Designing a minibinder for a bacterial nucleotidyltransferase domain

The target, from a bacterial polymerase beta nucleotidyltransferase domain-containing protein: MERFLRERIVETLRARLPGLLSIYAFGSRIAGTEGPGSDLDLAVLVEGYADPWELFDLAGVLADLAGIPVDLLDLRAASTVMQYQVLTRSQCWWARDLRARLFEAAVLSEKTALDEARAGLLADIERRGMVYGR

The starting binder, 77 residues long: MSKREQILIRIKLYQAFKEIYYILLEAAAEAASSGSSDSEELLALAERYREAYKQLRRQLRKEYRKYKKEEEEEEEQ

Here is the predicted structure of the unmutated complex.
Amino acid sequence: MERFLRERIVETLRARLPGLLSIYAFGSRIAGTEGPGSDLDLAVLVEGYADPWELFDLAGVLADLAGIPVDLLDLRAASTVMQYQVLTRSQCWWARDLRARLFEAAVLSEKTALDEARAGLLADIERRGMVYGR
Amino acid sequence: MSKREQILIRIKLYQAFKEIYYILLEAAAEAASSGSSDSEELLALAERYREAYKQLRRQLRKEYRKYKKEEEEEEEQ
């Protein structure tokens, strides 16, 4: 039953989103951090960017199909932090080809660079705060 | 501003609140792993954003259905 629903969702997304590269399920249903009846959180990667209007409409179609609320995220449009959270805590339900893997690698690289930059800044702030004393 | 534009702005707002929720979850996890006492406060704040975006989604779904019904009626004329 669950596998049948997943297959229906993937089929629907592939039919409605031109240039679809990959589909990820994430959030409390995948991470086990929410109670029963939690939403289904999905992220999609497309060539370019998805139309927010079309994603919202499609999320409604999927909610009717699944019988629970569904959110769709345009993964490329999300912040690096959000992209990292999704990609490291998700199940990939479908991918067209290697472009999805390349995107994933790029996100991990960007997050590592961001963490290094923020760590250096935070260390400088702590050193200056201790020296200044106020 | 058209009804369609108004709905689109609210779609974007709802997504922004959802993004803030996930950012706060990440911050809470980092605080917990570093032993910071801020973790509990960040989780509480995250929950407030979670409630907000789900409420906005519910309202937006009603507005969207109404808009689509009106669009179909205009098409018949």

On the target, the site runs from the aromatic helix residues W53 and F56, past the acidic D39, D41 and D71, to F26, S79, V81 and M82. Two binder helices lie across it. All structures and binding effects here are computed, and none has been tested experimentally. Each round edits the best binder so far, called the parent.

What does R57Y+Y64L do in the second helix? Predicted binding is about the same, so the parent stays. Y57 trades salt bridges to the target's D39 and D71 for contact with F56 and P69 and a backbone hydrogen bond to V70. L64 keeps the tyrosine's packing but loses its hydrogen bond to target D57. Gains and losses may cancel.

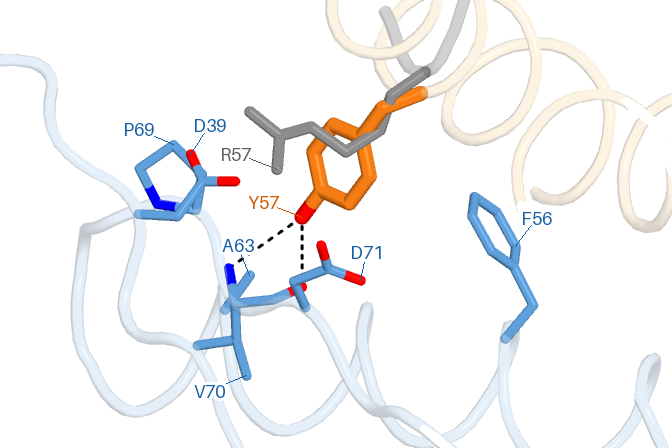
R57Y near target D39, F56, P69 and D71, with the old side chain gray, the new one orange and target residues blue. Only one of the repeated predictions is pictured each time, with dashes for its possible hydrogen bonds; the description keeps to bonds found in a majority of the models.

How does Y22S fare in the first helix? It is predicted to weaken binding. Tyrosine rests against the target's F26 and M82, while serine reaches only M82. The ring probably covers a nonpolar patch that a short polar side chain leaves open.

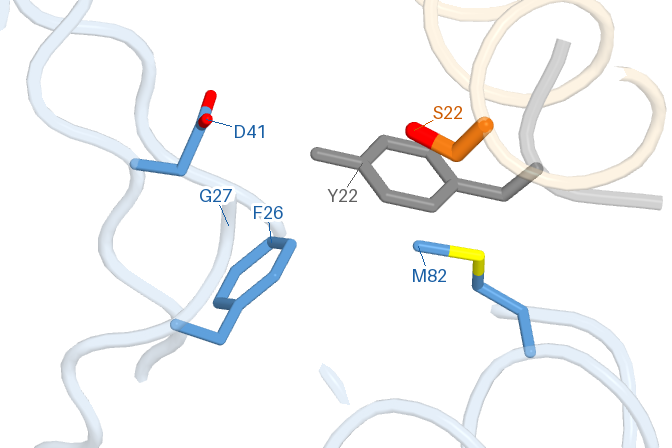
Y22S beside target F26 and M82.

What about R61S? Predicted binding hardly changes, and the edit is set aside. Arginine lies against target F56 and A59 and hydrogen-bonds to the F56 backbone, whereas serine only grazes F56. Even a well-connected residue can apparently be dispensable.

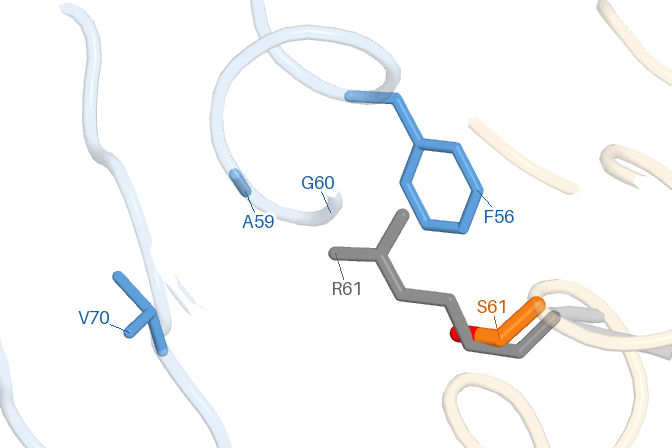
R61S beside target F56 and A59.

What happens with R4I, near the binder's N-terminus? The design is much less likely to bind, by the model. Both side chains touch the target's W53, so the contacts do not explain the drop. Arginine's flat, charged end can stack on an aromatic ring, which isoleucine cannot imitate.

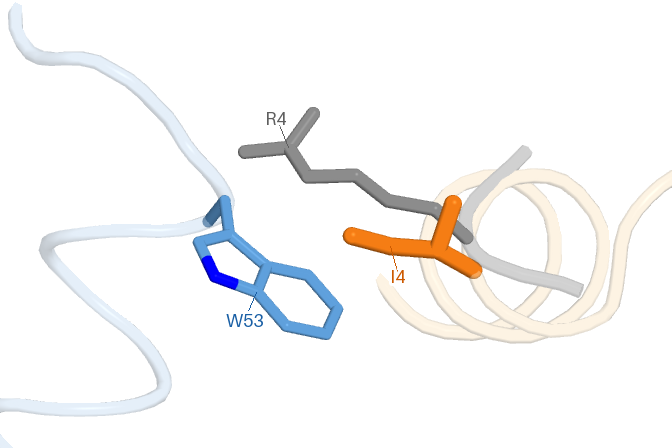
R4I beside target W53.

And R4M+I7V? This pair is predicted to impair binding severely. Both positions still meet target W53, though methionine lacks arginine's charge and valine is smaller than isoleucine. The result echoes R4I, but the two edits cannot be separated.

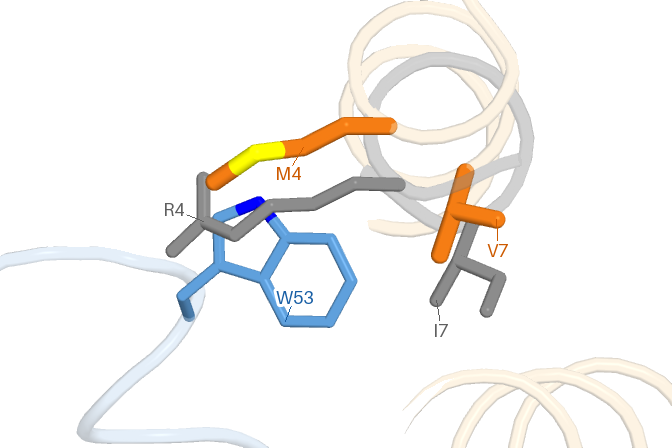
R4M and I7V beside target W53.

What comes of R4D+E19I+R61Q? Predicted binding is far weaker, and the model cannot place the binder reliably. The edits reverse the charge next to target W53, remove a carboxylate that hydrogen-bonds to target S79, and shorten a side chain against target F56. Any of these could contribute.

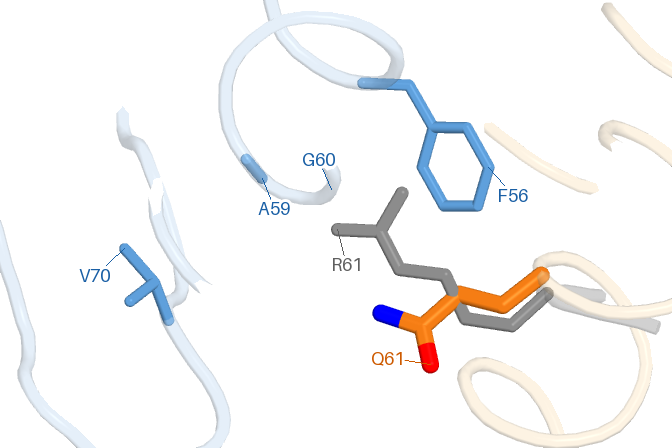
R61Q with target F56 and A59.

How does R4Y compare with the parent? It is expected to be a weaker binder, though the loss is smaller than with R4I. Tyrosine also sits against target W53. Perhaps a flat ring partly replaces arginine's stacking without supplying its charge.

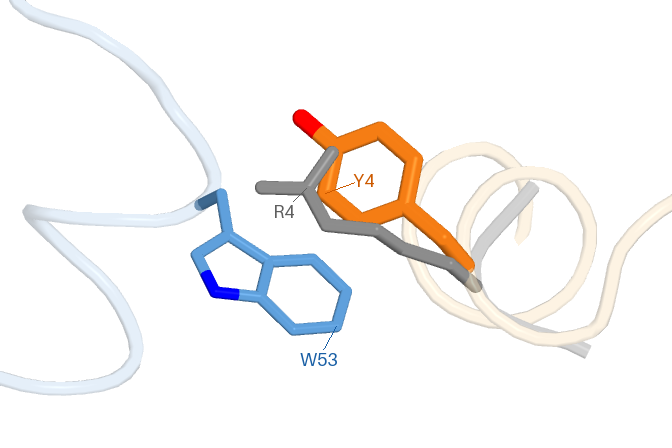
R4Y beside target W53.

What does K18I+R57K do, with one edit in each helix? It is predicted to strengthen binding and becomes the parent. Isoleucine gives up lysine's salt bridges to target D41 and D71, but keeps touching D71 and adds L73. K57 retains the salt bridges to target D39 and D71. Nearby, binder K12, Q15 and E19 gain contact with target P52, L73 and A78, respectively, suggesting a closer fit for the first helix.

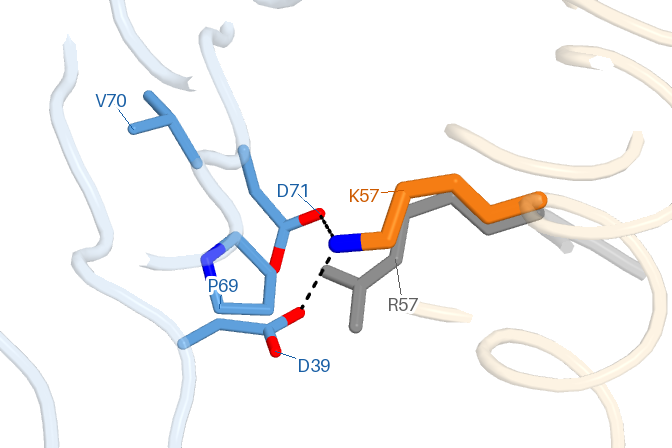
R57K near target D39 and D71.

Where does I11A+Y22R+R50K lead? The design is far less likely to bind, by the model, and no dependable bound arrangement emerges. In the parent, I11 nestles among target P52, W53 and F56, and Y22 touches target F26, G27, D41 and M82. R50 has no consistent partner, so the first two edits are the likelier causes.

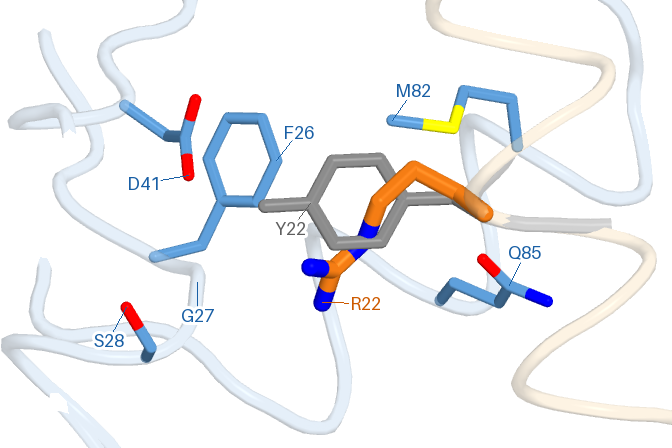
Y22R with target F26, D41 and M82.

What does E26Y change? Predicted binding is essentially level, so glutamate stays. Tyrosine keeps contact with target Q85 and replaces a salt bridge to target R89 with packing on that residue, apparently an even trade.

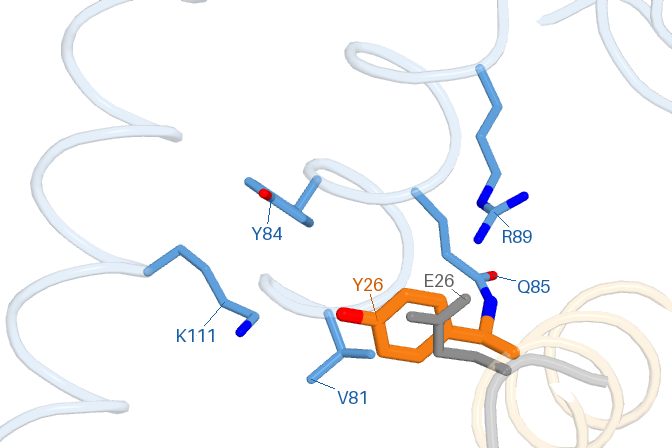
E26Y near target Q85 and R89.

How about Q15L+Y22N+I23E? The combination is predicted to impair binding. L15 only brushes target P52 and L73, N22 loses the ring's contacts with target F26 and D41, and E23 finds no lasting partner. This fits a need for the ring at position 22, without isolating it.

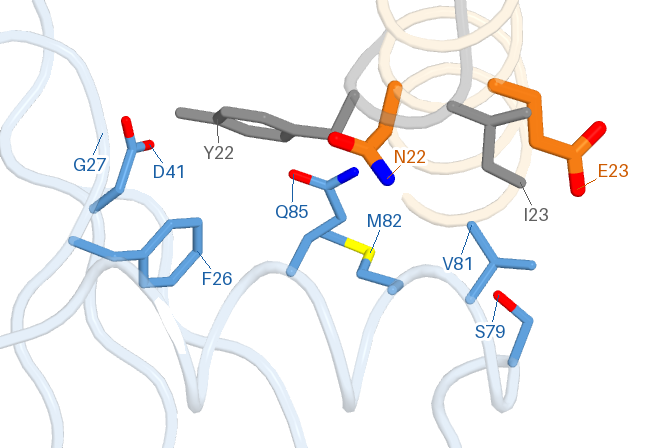
Y22N and I23E near target F26, V81 and M82.

What follows from Y14F+R61Q? Predicted binding is much weaker. F14 still lies against target F56 but has no hydroxyl to bond with D71, and Q61 makes only glancing contact with F56. Since R61S was tolerated earlier, the missing hydroxyl is a reasonable suspect, although glutamine may carry its own cost.

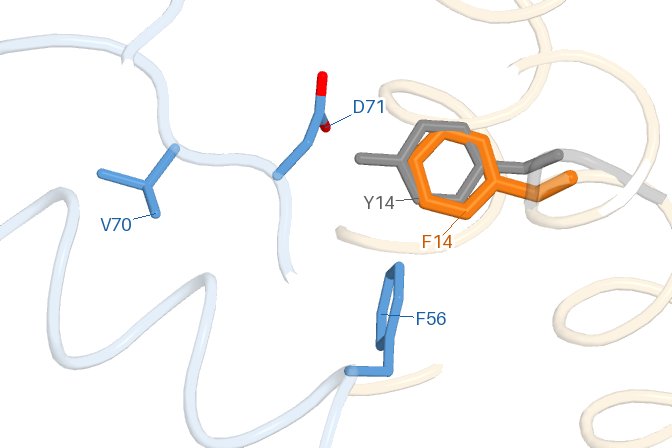
Y14F near target F56 and D71.

What about L60I, a swap between isomers? It is predicted to weaken binding. Both side chains contact target F56, while binder K12 loses target P52. The contacts say little about why, but isoleucine branches closer to the backbone and may fit the helix or the aromatic ring less well.

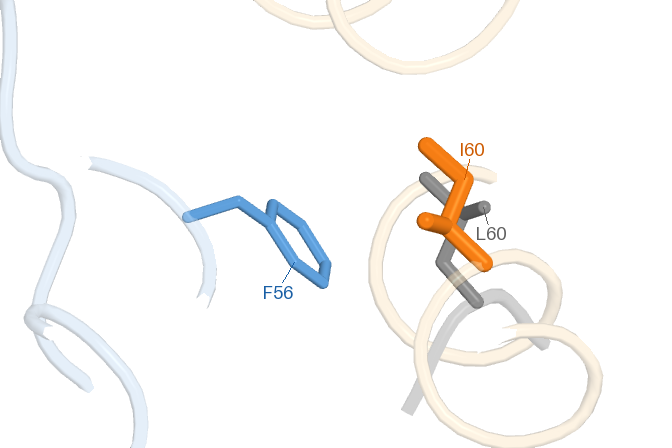
L60I beside target F56.

What does K57R do? It is predicted to improve binding and is carried forward. Arginine keeps both salt bridges, to target D39 and D71, and adds contact with P69. Its broad charged end may span the two acids better than lysine's. The parent now differs from the start only by K18I, which therefore accounts for the predicted gain so far.

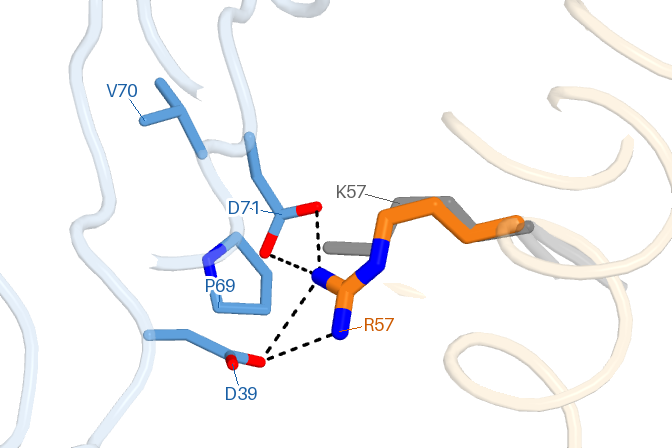
K57R near target D39, P69 and D71.

How does I7L+K12R+R57F turn out? It is expected to be a weaker binder. L7 and R12 keep their respective partners, target W53 and P52. F57 abandons the salt bridges for target F56 and A59, and binder Y14 loses its hydrogen bond to target D71. Disruption around D71 is a plausible cause, though three edits share the result.

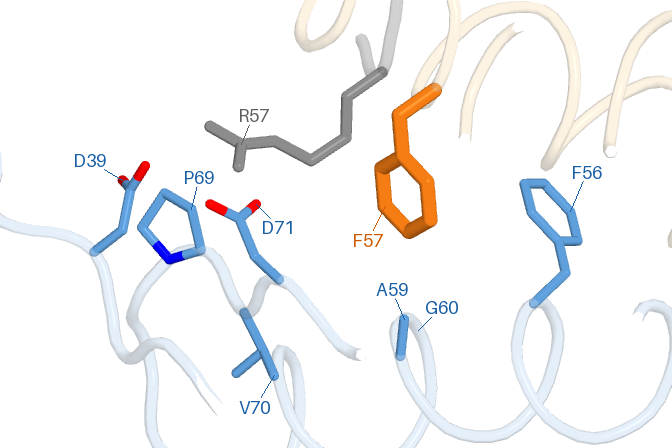
R57F near target D39, F56, A59 and D71.

And Y67H, late in the second helix? Predicted binding is weaker. Histidine still touches target W53, so no lost partner at this position explains it. A smaller, more polar ring may cover the tryptophan less effectively.

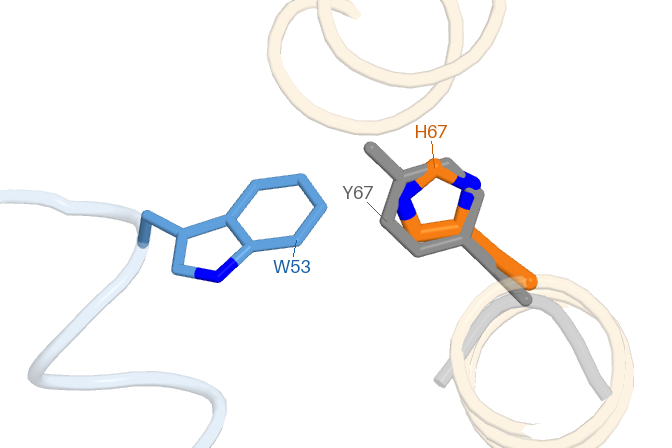
Y67H beside target W53.

What does E19D+E26Y+Y64F bring? It is predicted to strengthen binding, and all three edits enter the parent. The shorter D19 keeps the hydrogen bonds to target S79. Y26 lies against target V81 and Q85 and hydrogen-bonds to K111. F64 sheds its hydrogen bonds but still packs against target W53, F56 and D57, while binder K68 gains a salt bridge to D57. E26Y alone was neutral in an earlier parent, so the benefit may come from the other edits or from the combination.

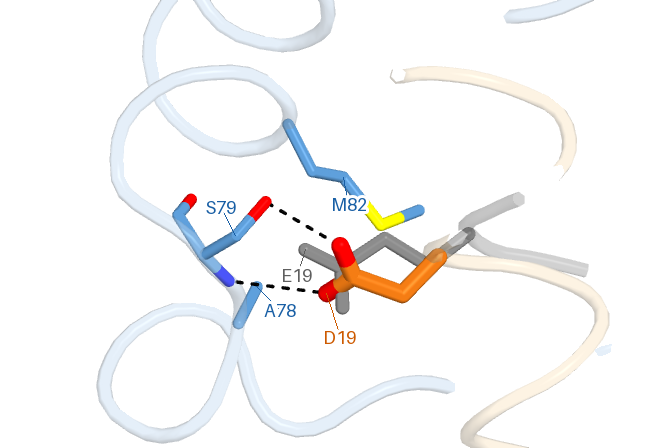
E19D near target A78, S79 and M82.

What happens with R57L+R61Q+Y67Q? Predicted binding is far weaker. L57 exchanges the salt bridges to target D39 and D71 for contact with F56, Q61 loses the backbone hydrogen bond to target F56, and Q67 meets target W53 without a ring. The losses may add up, but their shares are unknown.

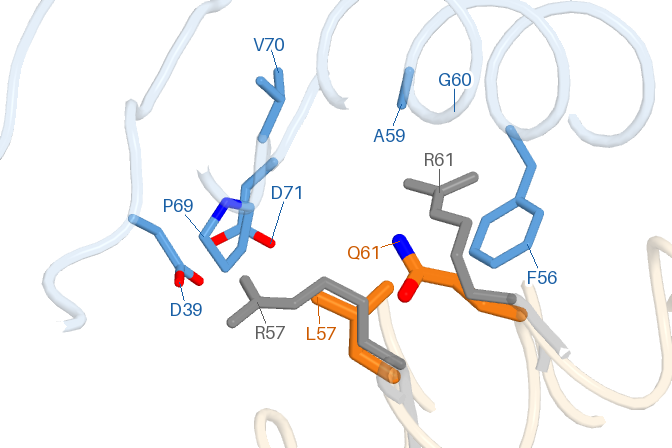
R57L and R61Q near target D39, F56 and D71.

How does I11L+I23T+R61S fare? It is less likely to bind, by the model, and is not kept. L11 holds target W53 and F56 but loses P52, as does binder K12. T23 still touches target V81, and S61 scarcely reaches target F56. With R61S neutral earlier, suspicion falls on the two isoleucine replacements.

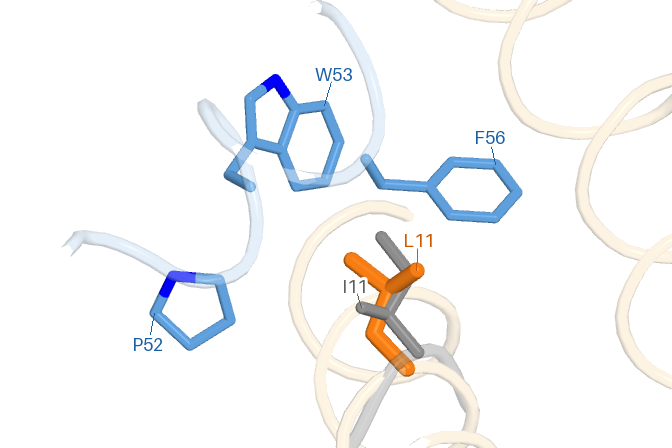
I11L near target P52, W53 and F56.

The best design overall carries K18I+E19D+E26Y+Y64F. It is expected to be a far stronger binder than the start, and its interface is modeled with confidence.

Its sequence: MSKREQILIRIKLYQAFIDIYYILLYAAAEAASSGSSDSEELLALAERYREAYKQLRRQLRKEFRKYKKEEEEEEEQ

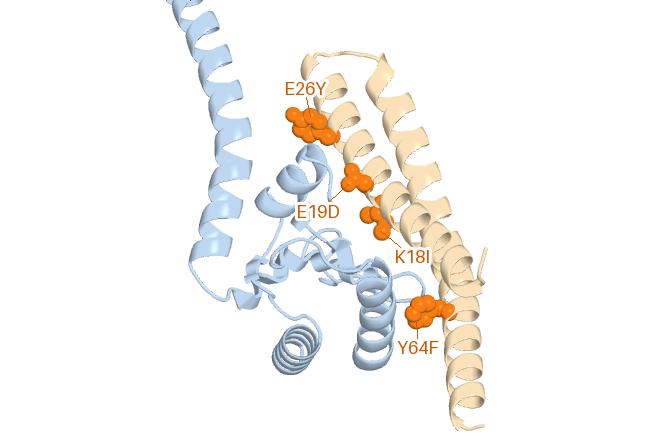
The final complex, with the target pale blue, the binder pale orange and side chains that differ from the start as orange spheres.

What, then, does this target want? The predictions favor surrounding its W53 and F56 with large, well-fitted side chains. Single edits support arginine at binder position 4, leucine at 60 and tyrosine at 67, while combined edits are consistent with isoleucine at 11 and phenylalanine at 64. Around the target's D39 and D71, they favor arginine over lysine at binder position 57 and probably the hydroxyl of binder Y14, with a nonpolar isoleucine at 18 reaching target L73. Farther along, they favor a tyrosine at binder position 22 over target F26 and M82, accompanied in the best design by binder D19 at target S79 and binder Y26 at target V81 and K111.

The predictions argue against replacing binder R4, shrinking the rings at 22 and 67, or assuming that isomers are interchangeable. Binder position 61 tolerates serine, but glutamine there appears only in combinations with much weaker predicted binding and is best treated with caution.